# A nanobody against bacterial NrdH-redoxin

Target, NrdH-redoxin: MLNLYCATWCPDCKATVAYLNDKKISYNYIDIEKQPEDIVQKVVEVNGGDDWSVPTFENNGKWIGGQNFSKNKIPEYLKEIGI

Starting nanobody (VHH): DVQLVESGGGLVQAGGSLGLSCAASGTSFYVAGMGWYRQAPGKQREMVATSSRYRPDIYADSAKGRFTISRDNAKNTVYLQMNSLKPEDTAVYYCNYLILTETGVYEDYWGQGTQVTVSS

Predicted starting complex, target first:
């Protein structure tokens, strides 16, 4: 099941949620600003190690970070992590 | 293809010590992070300690002062030294590697788990 790491104020996250809802794709919404430090560290790592970025996508241990996010590529991101 | 091999679990009396190790092998991968997690019967898996190339090691509150994570990057091996063990440390311990593979996607790899049992 898709785990979507987001911030509630982030426009790219809002666009991603709108896309997932429109396509009726199930997901868990995870607020990155409310997570314990080990989860934040993992999101930082999948974004190259300097800081976290959102939206970050995870499914079954496969991760795509948000550093180069484009809403037009959401279908590609989902395919790459097995959705 | 990445394979993880865990070792070091077993039965120990309260107050005792155990060292765990986990080696990753395979081709064409970059290790972004390493960690130890545990799961006791009827509980959710929880973080014990994590190590990253970019940030200081992180410990669960229950592990601080008693457990030490260390790593040998040349051997792609992570260690967990556990001292002053308590019965509540009884769990299956899993190593976790976060790896960037040739596909450009980051992947979690998990060991099969090693049982640690601490008797009172």

The site on the target spans a helical face (E37, D38, Q41, K42, E45, V46), strand residues (E58, K62, W63, I64), the loop glycines G48 and G61, and the helical residues Y77 and E80. The binder's CDR2 loop starts out near target Q41 and E45, while CDR3 reaches from K42 and V46 to the strand carrying W63.

Residues are numbered sequentially along each chain, not by an antibody scheme. Every structure and binding effect described here is computed, not measured. Each round edits the template, meaning the best design so far, and is judged against it.

## The binder's loops around the site

Round 1. Do Y54F in CDR2 and V105R in CDR3 together weaken or strengthen the binder's association with the target?

Result: They are predicted to strengthen it, and both enter the template. Binder V105 rests against target K62, whereas the longer arginine lies against I64 and E80 and forms a salt bridge with E80. Binder position 54 loses its hydroxyl and its contact with target G49, whose backbone now hydrogen-bonds to binder R55. The new charge pair is a plausible source of the gain, but this round cannot separate the edits.

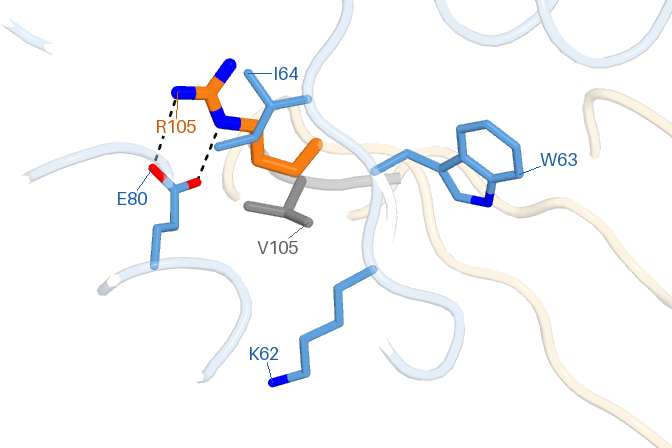
V105R near target K62, W63, I64 and E80, with the old side chain gray, the new one orange and target residues blue. The close-ups each come from a single predicted structure, whose polar contacts are dashed; some don't hold up in repeat predictions, and the text doesn't count them.

Round 2. What is the binding consequence of S28D in CDR1?

Result: Enhanced binding is predicted, and D28 joins the template. Neither serine nor aspartate makes lasting contact with the target. Elsewhere, binder T50 and S52 recover contacts with target Q41 that lapse in round 1, and binder F54 settles against E45. No direct interaction of D28 explains the gain.

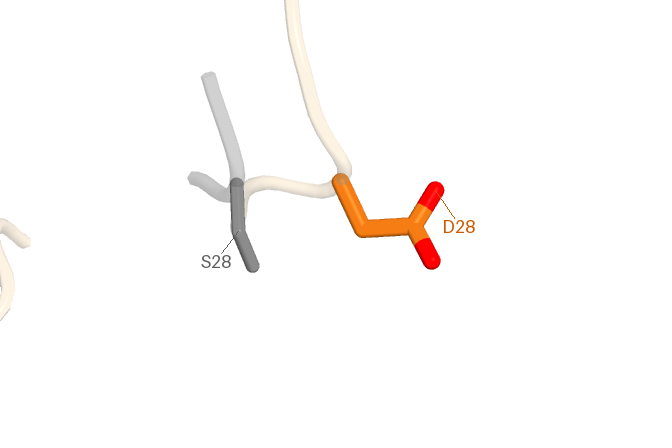
S28D, with no target residue near enough to be drawn.

Round 3. Would you expect T50S in CDR2 to help this binder engage the target?

Result: No, it should hinder engagement, so T50 stays. Serine keeps the hydrogen bond to target Q41, but binder I58 loses contact with target D38. Threonine's extra methyl group may help hold this part of CDR2 in shape.

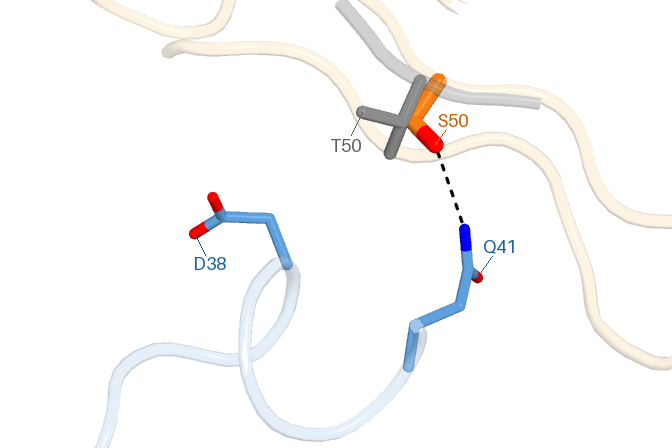
T50S beside target D38 and Q41.

## Along the target's strand

Round 4. Does combining S51T in CDR2 with D108R in CDR3 weaken or strengthen the association?

Result: It greatly weakens the predicted association, leaving no reliable bound arrangement, and neither edit is kept. Binder S51 only grazes target E45. Binder D108 forms a salt bridge with target K42, a backbone hydrogen bond with G61 and a hydrogen bond to W63. Arginine would bring a positive charge up to K42, a likely problem, although S51T may contribute.

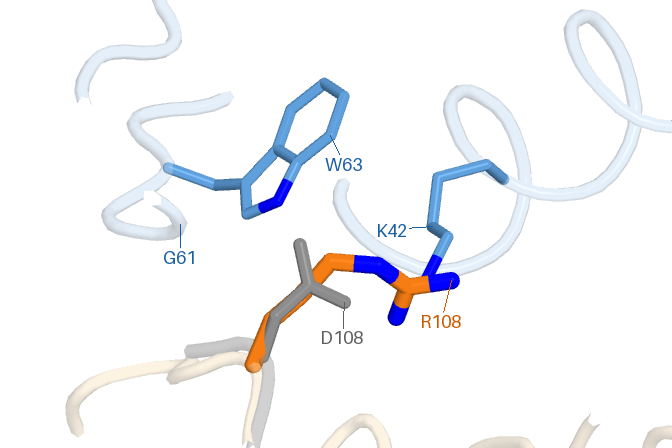
D108R laid onto the template's pose, with target K42, G61 and W63.

Round 5. How would you summarise the effect of R105V in CDR3 on binding?

Result: Predicted binding is sharply reduced, and R105 stays. Valine touches target K62 and I64 but gives up the packing and salt bridge with E80. This reversal isolates one edit from round 1 and supports the inference that arginine's reach and charge matter here.

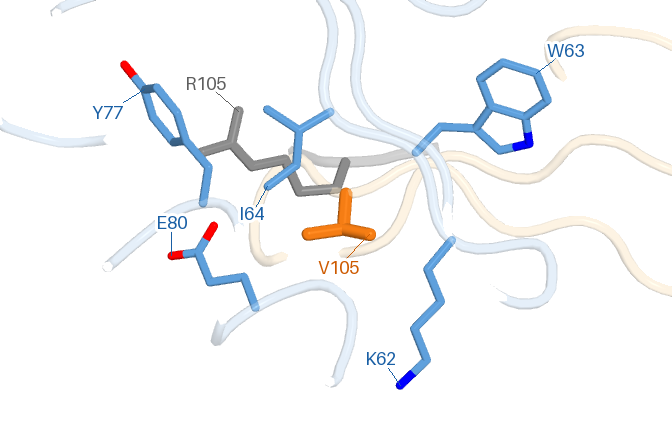
R105V among target K62, W63, I64, Y77 and E80.

Round 6. Is D108G likely to help the binder engage?

Result: No, it should severely hinder engagement, and the edit is dropped. No convincing complex emerges. Glycine removes the carboxylate that pairs with target K42 and makes the backbone more flexible. The position therefore seems sensitive even when no positive charge is added.

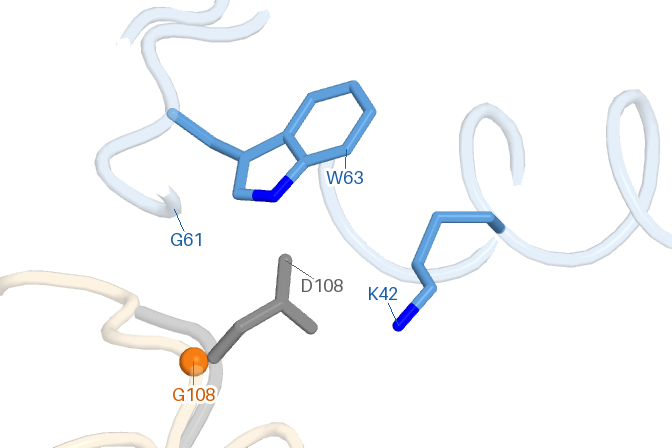
D108G placed on the template's pose, beside target K42, G61 and W63.

## Between the helix and the strand

Round 7. Does A32H in CDR1 weaken or strengthen the association?

Result: It weakens the modelled association considerably, so A32 remains. Both side chains merely brush target E45. With histidine, binder T50 and S52 lose contacts with target Q41, while binder R55 gains a hydrogen bond to Q41 and binder Y106 gains one to the E45 backbone. The larger ring may displace the neighbouring loops, though the contacts give no clear cause.

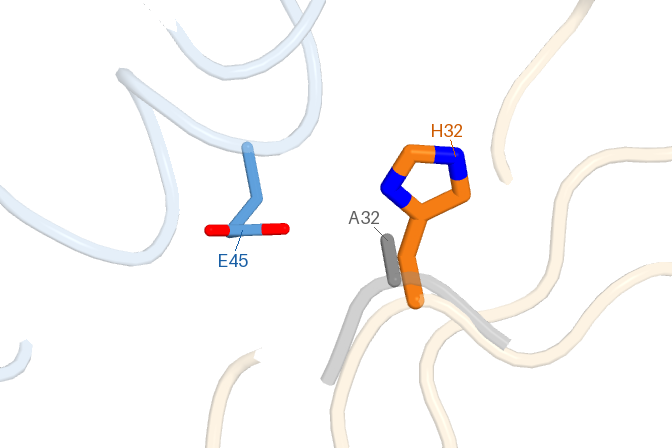
A32H next to target E45.

Round 8. What does L98Y in CDR3 mean for binding?

Result: Much reduced binding is predicted, with no dependable placement of the binder, and L98 is retained. Leucine nestles against target K42, E45 and V46, where valine and the carbon stems of the charged residues offer a nonpolar surface. Tyrosine's rigid ring is probably too bulky for this spot.

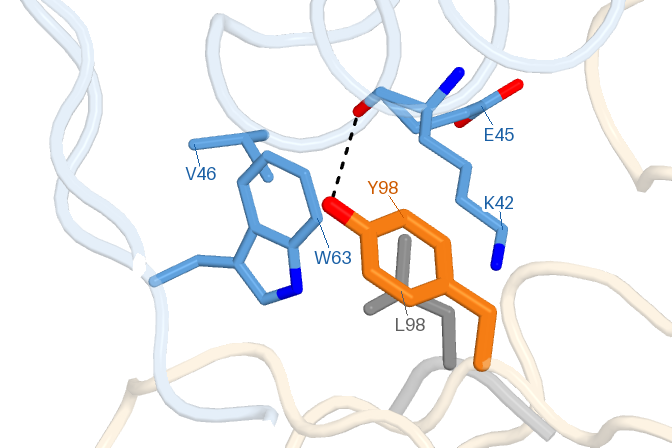
L98Y with target K42, E45, V46 and W63.

Round 9. Would you expect the CDR3 pair R105F and Y106L to help engagement?

Result: No, the pair should hinder it badly and is set aside. The binder finds no well-defined position. Phenylalanine cannot reproduce the salt bridge from binder R105 to target E80. Leucine replaces a tyrosine that leans on target V46 and pairs its backbone with W63. Either edit, or both, could be responsible.

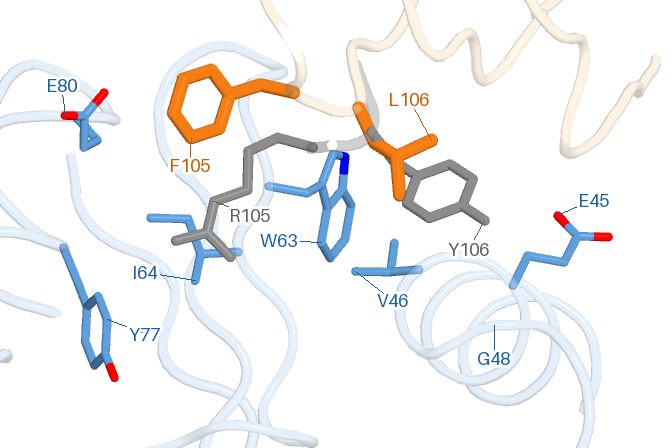
R105F and Y106L with target E45, V46, G48, W63, I64, Y77 and E80.

Round 10. Is the association weaker or stronger with E107R in CDR3?

Result: It is predicted to be far weaker, so E107 stays. Both residues lie against target K62, but arginine puts a positive charge beside that lysine, which suggests repulsion. Binder F54 also loses its contacts with target E45, G48 and G49, and new E45 contacts from binder S52 and Y106 evidently do not compensate.

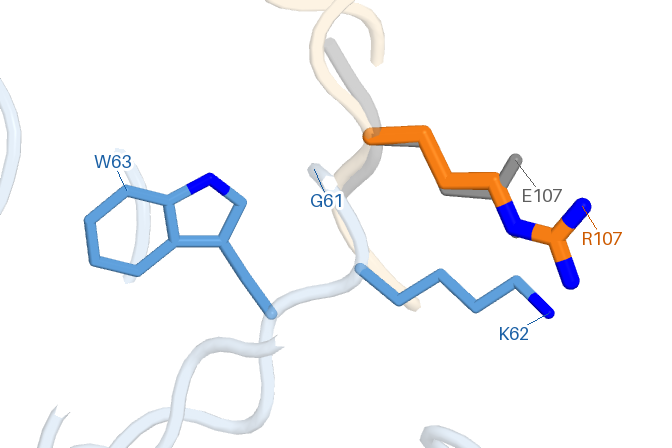
E107R alongside target G61, K62 and W63.

Round 11. What is the binding consequence of D108P?

Result: Computed binding falls steeply, no trustworthy complex forms, and D108 is kept. Proline has no charge to offer target K42. It also lacks a backbone NH and constrains the chain, which could disrupt the pairing with target G61.

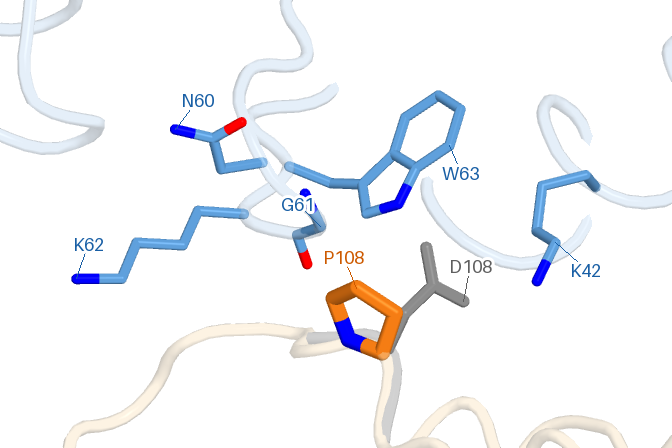
D108P overlaid on the template's pose, with target K42, N60, G61, K62 and W63.

## Around target E45 and V46

Round 12. Would you expect S52G in CDR2 to help the binder engage?

Result: Yes, it is predicted to help, and G52 enters the template. Serine touches target Q41 and hydrogen-bonds to E45, whereas glycine hardly reaches E45. Binder R55 now forms a salt bridge with that glutamate, perhaps because glycine gives it room or loosens the loop. This appears to outweigh losing the hydrogen bond from binder T50 to target Q41 and the contacts of binder F54 with E45 and G48.

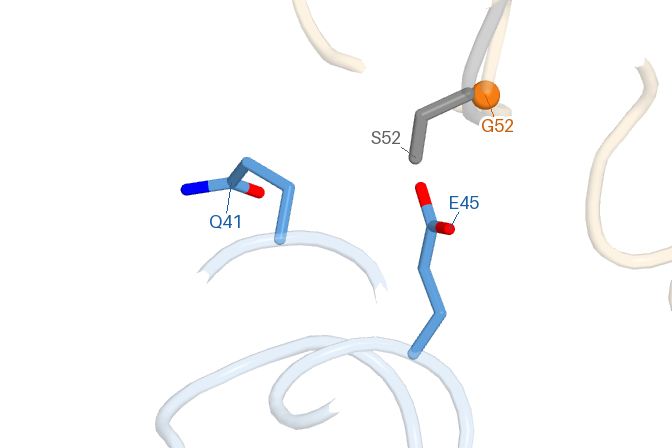
S52G near target Q41 and E45.

Round 13. Does Y106I in CDR3 weaken or strengthen the association?

Result: It weakens the predicted association drastically, with no credible bound structure, so Y106 remains. Isoleucine could in principle keep the backbone hydrogen bond to target W63. The loss therefore suggests that the tyrosine side chain, lying against target V46, provides a fit that a branched aliphatic group cannot.

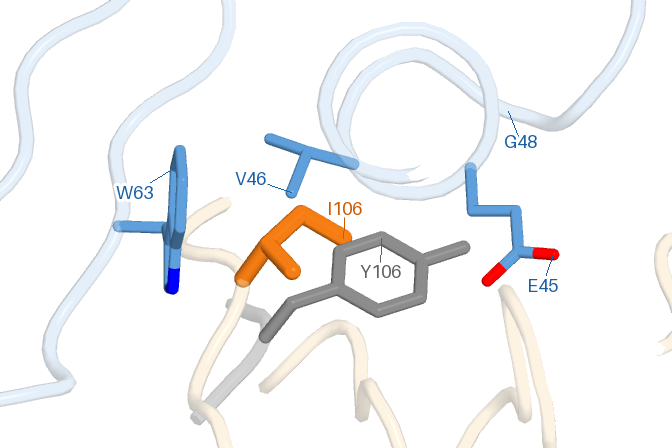
Y106I with target E45, V46, G48 and W63.

Round 14. How would you summarise the effect of L98F on binding?

Result: Greatly reduced binding is expected, and L98 stays. Phenylalanine keeps leucine's contacts with target K42, E45 and V46 and adds W63. However, binder R55 loses its salt bridge to target E45, and binder I58 and R105 come away from target Q41 and I64, respectively. Together with L98Y, this suggests that an aromatic ring fits poorly, with or without a hydroxyl.

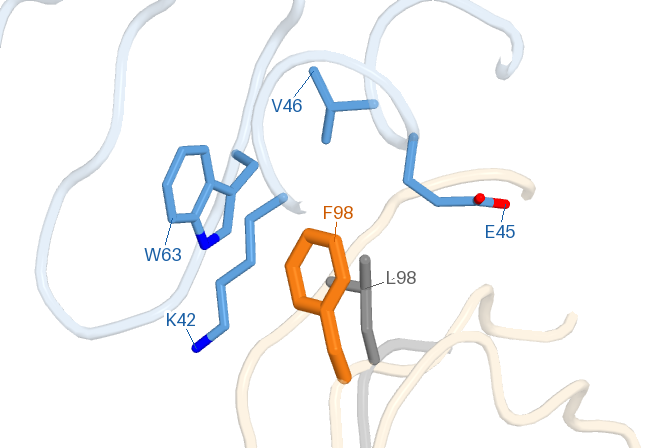
L98F against target K42, E45, V46 and W63.

## Around the target's lysines K42 and K62

Round 15. Should N96K in CDR3 help the binder engage?

Result: No, it is expected to hinder engagement severely and is not kept. The binder cannot be placed with any certainty. Asparagine hydrogen-bonds to target K42, while lysine cannot accept that bond and would probably repel its like-charged neighbour.

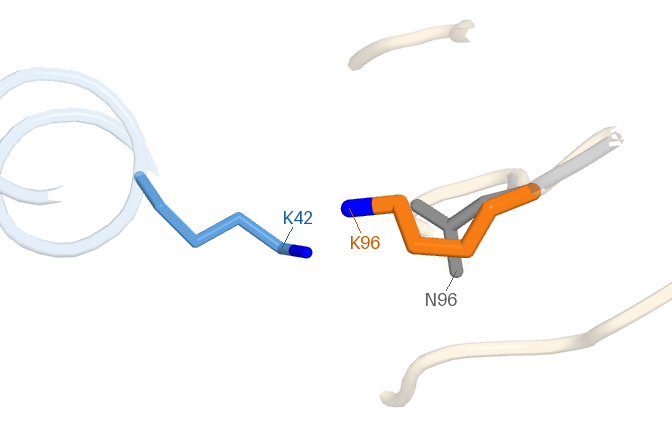
N96K superimposed on the template's pose, beside target K42.

Round 16. Does D108A weaken or strengthen the association?

Result: It strongly weakens the modelled association, leaving no settled complex, and D108 stays. Alanine avoids arginine's charge and the unusual backbones of glycine and proline. What all these replacements share is loss of the carboxylate, which points to its pairing with target K42 as important, despite the nearby negative charge of target E58.

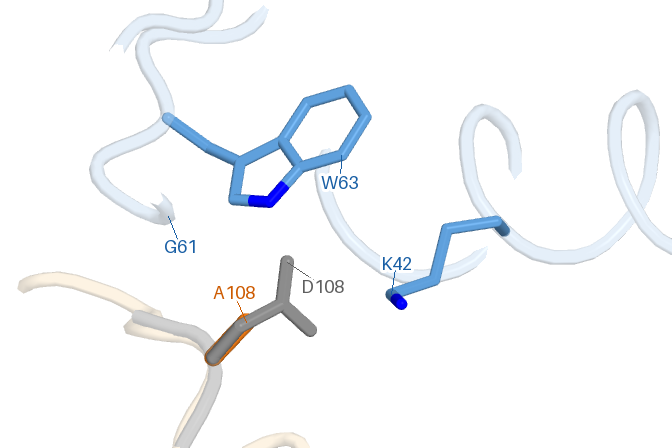
D108A set on the template's pose, with target K42, G61 and W63.

Round 17. What does E107S mean for binding?

Result: Predicted binding is essentially unaltered, and the template keeps E107. In this template the glutamate both touches target K62 and forms a salt bridge with it, while serine only skims G61, K62 and W63. That bridge thus seems dispensable, and the cost of E107R more likely comes from added positive charge or bulk.

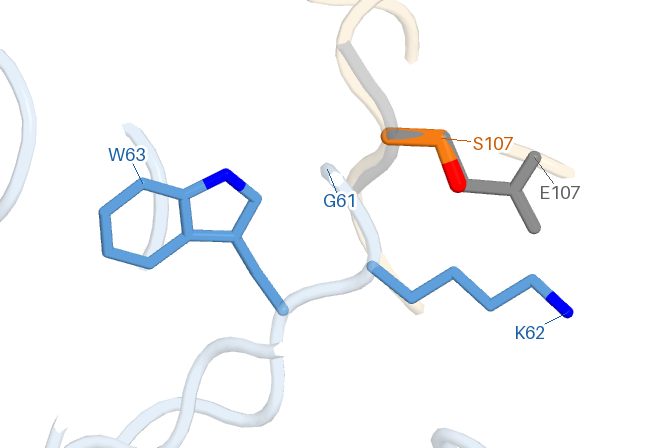
E107S beside target G61, K62 and W63.

## The interface as a whole

The best design comes from round 12 and carries S28D, S52G, Y54F and V105R. It is predicted to bind far better than the starting nanobody, and its interface is modelled with confidence.

Final nanobody: DVQLVESGGGLVQAGGSLGLSCAASGTDFYVAGMGWYRQAPGKQREMVATSGRFRPDIYADSAKGRFTISRDNAKNTVYLQMNSLKPEDTAVYYCNYLILTETGRYEDYWGQGTQVTVSS

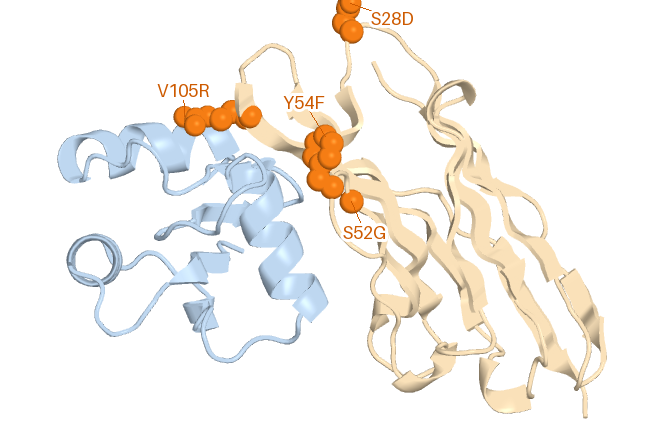
The final complex, with the target pale blue, the binder pale orange and side chains that differ from the start as orange spheres.

The predictions favor a binder whose CDR3 carries the interface. Target K42 is best met by aspartate at binder position 108 and a neutral hydrogen-bond acceptor, asparagine, at 96. The patch around target V46 suits leucine at 98 and tyrosine at 106, while the backbones of 106 and 108 pair with target W63 and G61. A long, positive arginine at 105 reaches target E80.

In the other loops, the predictions favor glycine at 52, with binder R55 bridging to target E45, along with threonine at 50 and a small alanine at 32. Aspartate at 28 helps for no evident reason, and F54 is never tested alone. Binder position 107 accepts glutamate or serine.

The changes to avoid, by these predictions, are positive charges at 96 or 107 beside the target's lysines, loss of the acid at 108 or the arginine at 105, rings at 32 or 98, and a branched aliphatic side chain at 106.